Editing a minibinder against a DUF2147 domain-containing protein

The target, from Methyloversatilis sp.: MRFVQYRSVSGRPVRAASRVALLARRAIAAGLVFAVWPAHAVTPLGLWINEKQTVAVRVAPCETRLCGRIVWLAKPFRKDGTLKRDEGRPLCGLAVMHGFTPVEGSAWLEGSIYDPASSSTYSGRMRLTDPDTLEVRGYALVSVLGRTVIWHRVAEVPGACPVARLHTARQLS

The starting binder, 83 residues long: QRYTAEELASMSPEELKRFAIWAFEHHHHDFFGAPYDSDDYDDEDYLSAKRALKALVRIVRGEDEAELELSEEEAEAIARLVQ

The two are predicted to dock like this:
Amino acid sequence: MRFVQYRSVSGRPVRAASRVALLARRAIAAGLVFAVWPAHAVTPLGLWINEKQTVAVRVAPCETRLCGRIVWLAKPFRKDGTLKRDEGRPLCGLAVMHGFTPVEGSAWLEGSIYDPASSSTYSGRMRLTDPDTLEVRGYALVSVLGRTVIWHRVAEVPGACPVARLHTARQLS
Amino acid sequence: QRYTAEELASMSPEELKRFAIWAFEHHHHDFFGAPYDSDDYDDEDYLSAKRALKALVRIVRGEDEAELELSEEEAEAIARLVQ
């Protein structure tokens, strides 16, 4: 029977299938490129530097809340070469944000802020104004706005606190 | 130059609280930066400003008569801060 020969004459559909396969390759590659880009996390967690680029803070979980500590200073030493201190504690590594938790129905988190400039703890609020900008406010009382400061997200800090370096030196000795 | 240390030391507790709230709201905006970027962390101007701010926070929050008193050094520091 000549049934098989009429199939061999229809070789043209094979070329059309090849064009569809090329289009499918391009669509797959385009889809993979879009699928690889991560979504930005919209949280206060991470590393933050002030506008003057003189201090960096890590915001991290503490129990069920958020806390922040100094992880880098541009100028960690006094003129005499000793560490800068507040109330006997080094500024480098100092806890400066305590117990932050979301305010229900709001973009704000509330907690407390320790400011070494006054050696005092303030009622604090913070919010992301965009994914890479953190607004922080400190209040002496609910009705007494003390400070507003702006922090910028960074992927890494410019260096390490000397507390980590001093600890390493003691281990070697 | 609005206030002398003697004027501040002579205020009633209620007057001092109102003054301290005003001074705190109007004169401290940049202090969160000072210990981080100061080359002169131990200089007298920084130490005076710190003494003043600590006293102002205590006064703003104070409920006891002892908390609402200024030492001579604190009154001088506050007068210097708000001039």

The binder met the target with its second and third helices and the loop between them. Helix 2 lay along the target's Tyr122, Arg147 and Pro116, the acidic loop faced its Lys75, Arg78 and Lys79, and helix 3 paired lysines with its Asp86 and Glu87. All structures and outcomes here were computed, and none comes from an assay. Each mutant was compared with the reference, the best design up to that point.

The first mutant was Phe32Pro/Asp37Gly/Asp40Glu. Phe32 had grazed the target's Ile113 and Asp115, while Asp37 and Asp40 formed salt bridges with its Lys52 and Lys79. The edits were predicted to weaken binding greatly, and no reliable pose emerged. Proline may have disrupted helix 2, though the lost Asp37 charge could also have mattered.

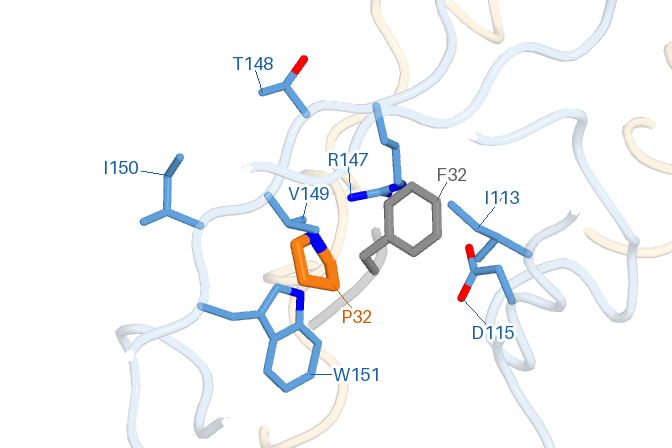
Phe32Pro overlaid on the earlier pose near target Ile113 and Asp115, with the old side chain gray, the new one orange and target residues blue. Throughout, dashed lines are the polar contacts of just the one model drawn; the description keeps to bonds found in a majority of the models.

Phe32Lys/Asp40Gly/Asp42Glu changed the same lightly engaged phenylalanine and the aspartates paired with the target's Lys79 and Arg78. This mutant ranked far lower and could not be placed with confidence. Removing an acid and adding a base probably suited this lysine- and arginine-rich surface poorly.

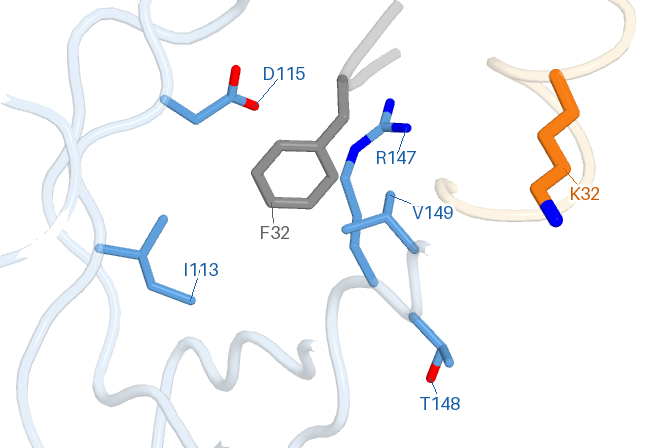
Phe32Lys overlaid on the earlier pose near target Ile113, Asp115 and Arg147.

Phe32Pro/Tyr36Phe paired the proline with an edit to a ring that packed against the target's Thr54, Val55, Ile70, Leu73 and Pro116. The calculation strongly disfavored it and gave no dependable pose. Position 36 lost only a hydroxyl, so the helical proline was the likelier cause, though neither edit was tested alone.

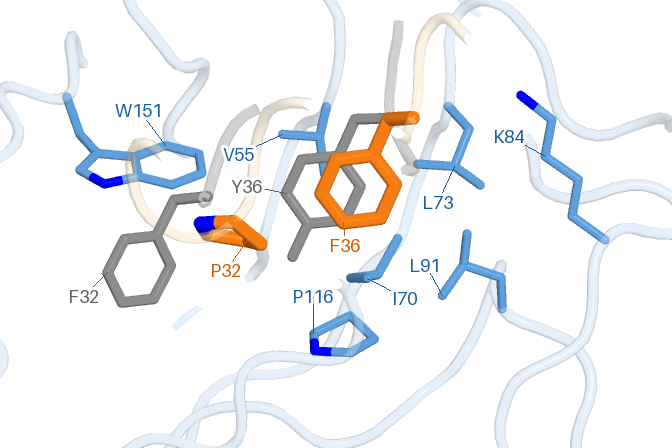
Tyr36Phe and Phe32Pro, with target Val55, Ile70, Leu73 and Pro116.

Phe32Asn/Tyr36Glu made both of those rings polar, the one skimming target Ile113 and the one seated on target Val55 and Leu73. By the model, it was much less likely to bind, and its placement was uncertain. Glutamate would plausibly be a poor partner for that largely nonpolar patch.

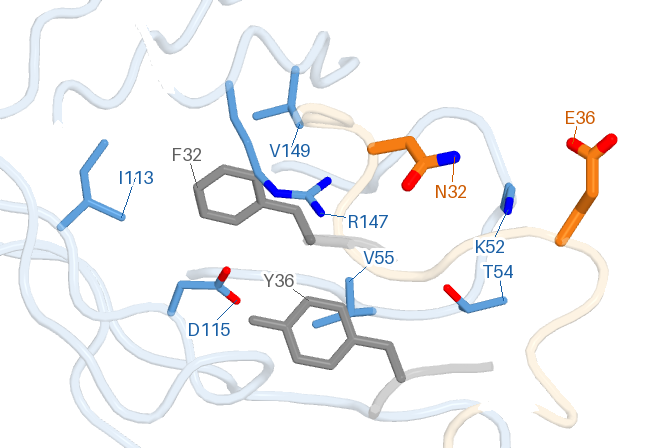
Tyr36Glu and Phe32Asn overlaid on the earlier pose near target Thr54, Val55 and Ile113.

Next came Tyr41Trp/Tyr46Phe. In the loop, Tyr41 had packed on the target's Arg78, Lys84 and Leu91 and hydrogen-bonded to its Arg85 backbone; Tyr46, in helix 3, only brushed target Pro116. The pair was predicted to strengthen binding and became the reference. Trp41 kept the backbone bond and traded Arg78 for Pro116, while Phe46 just reached target Ala117. The larger indole probably covered the Leu91 and Pro116 surface better, although the edits were not separated. Helix 2 contacts changed too: binder Glu25 gained a salt bridge to target Arg147, and Phe32 now sat among hydrophobic target residues.

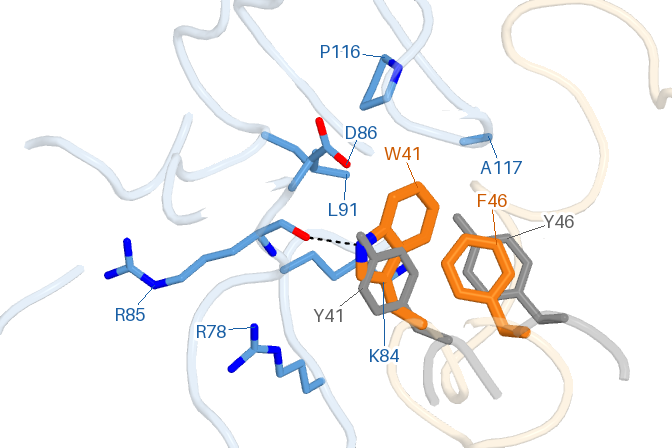
Tyr41Trp and Tyr46Phe, with target Lys84, Arg85, Leu91, Pro116 and Ala117.

On this new background, Phe31Tyr/Asp39Asn/Lys50Arg altered a ring packed against the target's Asp115, Tyr122, Gly138, Arg147 and Val149, along with salt bridges to its Lys75 and Asp86, respectively. Affinity was expected to fall sharply, and no credible pose was found. Though conservative on paper, the edits added a hydroxyl to a closely surrounded ring and neutralized an acid, and either could have been costly.

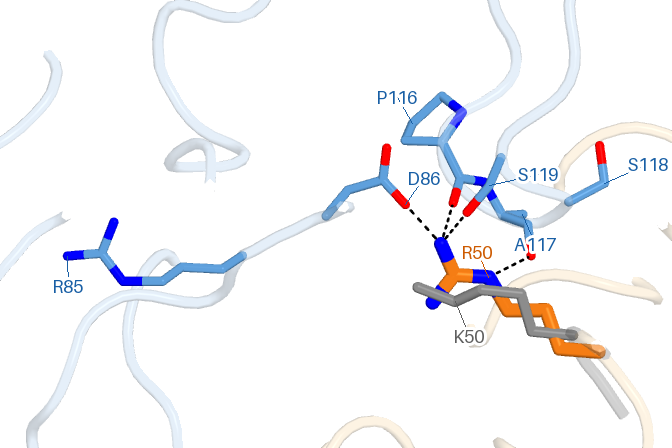
Lys50Arg, with target Asp86, Ser118 and Ser119.

Phe31His/Lys54Tyr changed that same ring and a helix 3 lysine that paired with the target's Glu87 and lay on its Ser119. It ranked far below the reference, without a settled pose. Histidine offers less nonpolar surface and tyrosine cannot form the salt bridge, so both may have contributed.

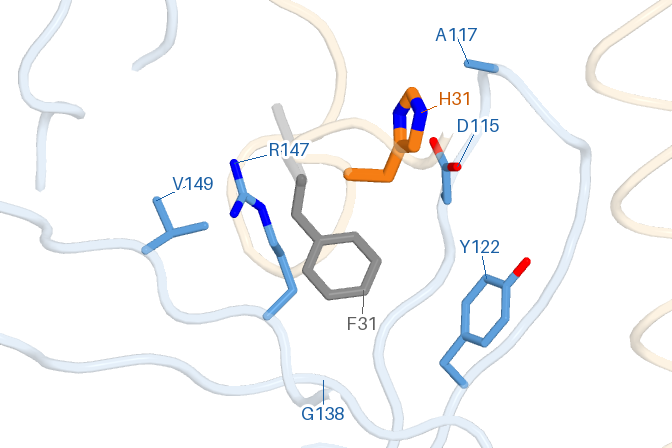
Phe31His, with target Asp115, Tyr122, Gly138, Arg147 and Val149.

In Asp30Tyr/Arg61Val, the aspartate had made only glancing contact with target Arg147, while the arginine hydrogen-bonded to the backbone of target Thr121 and Ala140. The ranking was essentially unchanged, and the reference was kept. Tyr30 grazed target Asp115 and Ala117, and Val61 still packed on Ala140 without the hydrogen bonds. Those bonds therefore seemed dispensable, unless small gains elsewhere offset them.

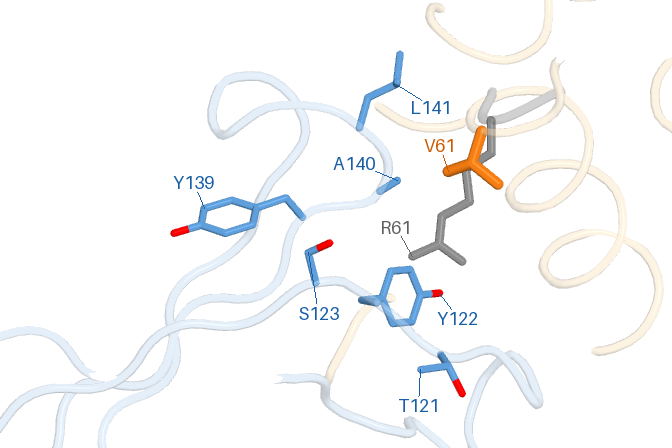
Arg61Val, with target Thr121, Tyr122 and Ala140.

Phe31Tyr/Asp40Trp/Lys50Tyr put aromatics at the ring beside target Tyr122 and at the partners of target Lys79 and Asp86. The calculation heavily disfavored it and could not dock it convincingly. Giving up charge pairs in both the loop and helix 3 was a plausible reason, as was the hydroxyl at 31.

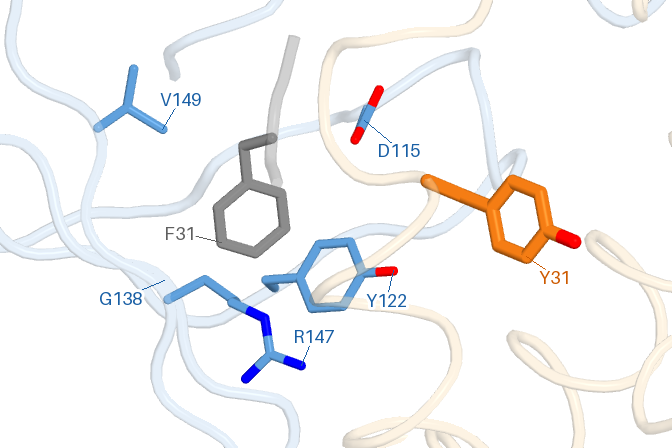
Phe31Tyr overlaid on the earlier pose near target Tyr122, Gly138 and Arg147.

Phe31Trp/Phe32Ser/Asp42Tyr edited both adjacent phenylalanines and the partner of target Arg78. Phe31 lay against target Tyr122, and in this reference Phe32 packed on the target's Val55, Val96, Ile113 and Trp151. Binding was predicted to be much weaker, with no trustworthy pose. Serine probably left that hydrophobic pocket unfilled, and the bulkier ring and missing acid may have added to the loss.

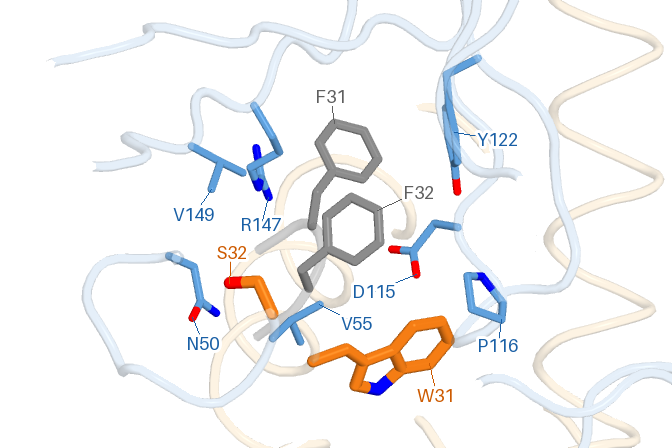
Phe32Ser and Phe31Trp overlaid on the earlier pose near target Val55, Tyr122 and Val149.

His28Glu/Phe32Ser/Asp40Ala replaced a histidine hydrogen-bonded to target Tyr122, the ring in the Val96 pocket and the acid facing target Lys79. The model judged it far less likely to bind. The pose shifted, and Glu28 paired with target Arg147 while binder Glu25 lost that partner. Ser32 scarcely reached target Val149, and Ala40 made no lasting contact. The new salt bridge apparently could not make up for what was lost.

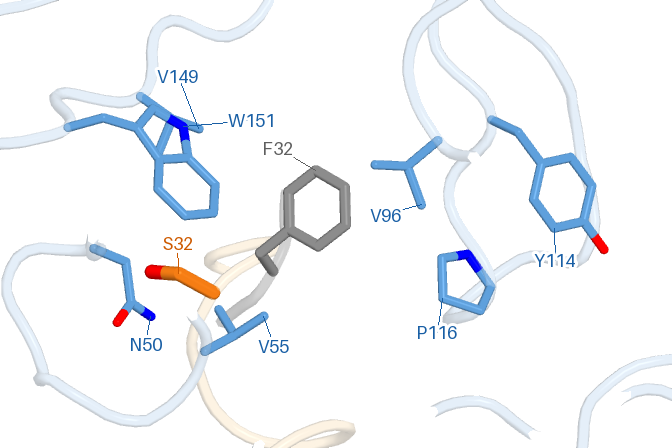
Phe32Ser, with target Val55, Val96, Val149 and Trp151.

Phe31Arg/Ser38Phe/Trp41Tyr involved the ring against target Tyr122, a loop serine with a backbone hydrogen bond to target Lys84, and the indole on target Leu91 and Pro116. It ranked much lower. In a shifted pose, Arg31 only skimmed target Asp115 and Ala117, Phe38 added packing on target Leu91, Pro116 and Ala117, and Tyr41 lost Pro116. Since the starting design had accommodated tyrosine at 41, the loss of packing at 31 seemed the likelier cause.

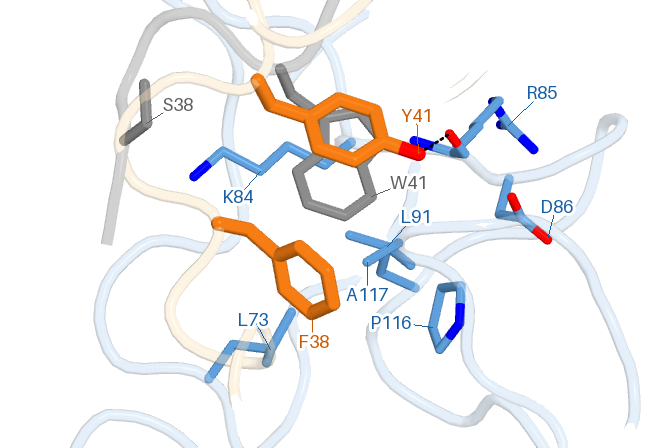
Trp41Tyr and Ser38Phe, with target Lys84, Arg85, Leu91 and Pro116.

Phe31Leu/Phe32Leu/Trp41Ser shrank the side chains lying on the target's Tyr122, Val96 and Leu91, respectively. It was expected to reduce affinity, though less severely than the other edits to these phenylalanines. Both leucines still packed on target Ile113 and Asp115, and Leu32 retained Val96 and Trp151, but Ser41 touched only target Lys84. Keeping hydrophobic side chains in helix 2 may have limited the damage.

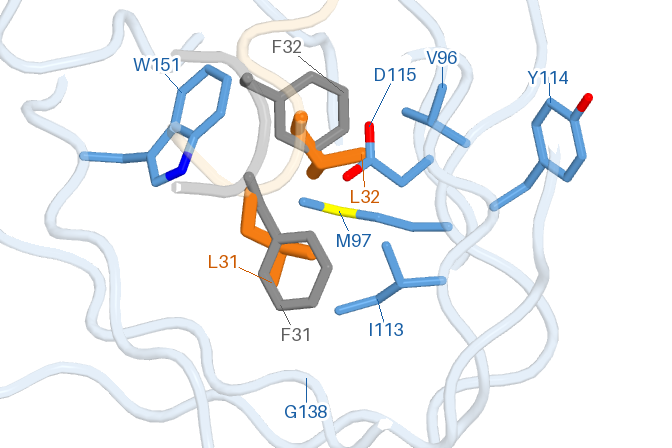
Phe32Leu and Phe31Leu, with target Val96, Ile113, Asp115 and Trp151.

Glu25Ala/Pro35Leu/Trp41Glu changed the salt-bridge partner of target Arg147, a helix 2 proline resting on target Ala117, and the loop indole. The calculation disfavored it by a wide margin. Ala25 kept only a backbone bond to Arg147, and Leu35 spread onto target Leu91 and Pro116, but Glu41 found no stable contact despite the nearby basic residues. Position 41 appeared to need nonpolar bulk more than charge.

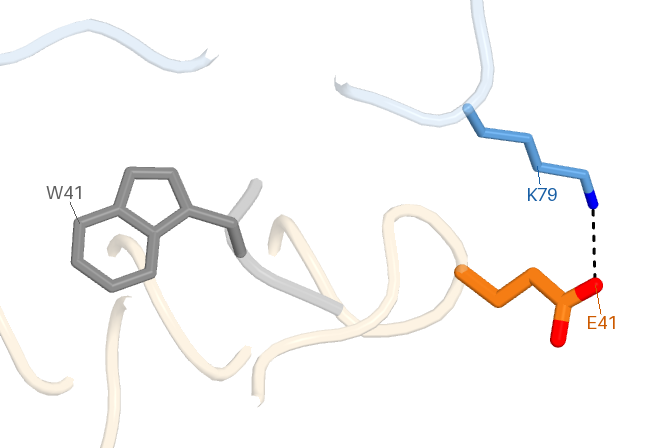
Trp41Glu, with the old binder overlaid on the new pose and target Lys79 drawn.

Pro35Met/Ser38Phe/Arg61Gln revisited the proline on target Ala117, the serine bonded to target Lys84, and the arginine bonded to target Thr121 and Ala140. This mutant was predicted to strengthen binding and replaced the reference. Met35 packed on target Val96 and Pro116, Phe38 kept the backbone bond while covering target Val55, Leu73 and Leu91, and Gln61 preserved the arginine's hydrogen bonds. Extra hydrophobic burial was the probable reason, though no edit was isolated. Phe38 had also appeared in a disfavored mutant, so any benefit probably depended on its neighbors. Helix 2 rearranged its contacts as well, with binder Phe32 now on the target's Tyr122, Gly138 and Arg147, where Phe31 had been.

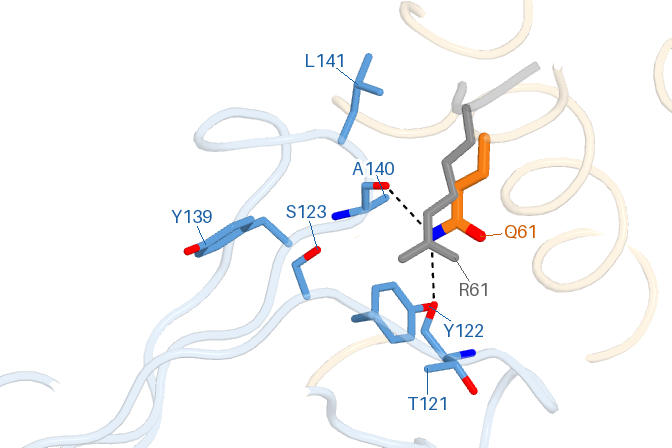
Arg61Gln, with target Thr121, Tyr122 and Ala140.

That mutant was the best overall, ranking above the start with a confidently predicted interface. It carried Pro35Met/Ser38Phe/Tyr41Trp/Tyr46Phe/Arg61Gln.

Its sequence: QRYTAEELASMSPEELKRFAIWAFEHHHHDFFGAMYDFDDWDDEDFLSAKRALKALVRIVQGEDEAELELSEEEAEAIARLVQ

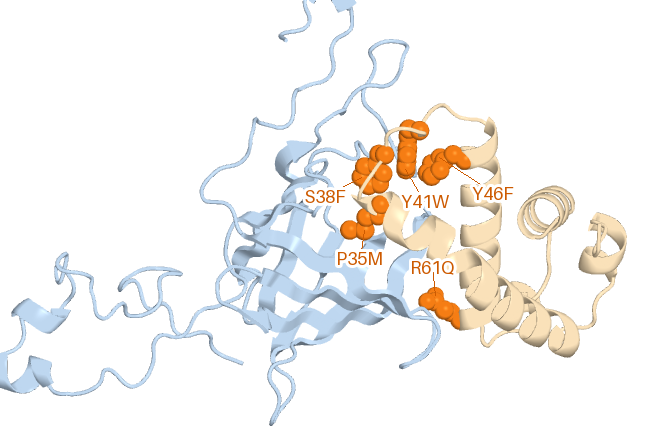
The final complex, with the target pale blue, the binder pale orange and side chains that differ from the start as orange spheres.

Against this target, the predictions favor a hydrophobic center flanked by matched charges. Binder Met35, Phe38 and Trp41 supply large nonpolar side chains for the target's Val55, Leu73, Leu91, Val96 and Pro116, while Phe24 and Phe32 cover the region around its Tyr122. Phenylalanine is the safest choice at both 31 and 32: their contacts varied between models, but every mutant that changed either ranked lower, always in company with other edits. Acids at binder 39 and 42 suit the target's Lys75 and Arg78, and lysines at binder 50 and 54 suit its Asp86 and Glu87. Positions 30 and 61 appear tolerant. The calculations argue against proline or polar residues at 32, glutamate at 36, small or acidic residues at 41, and trading the flanking charge pairs for aromatic bulk.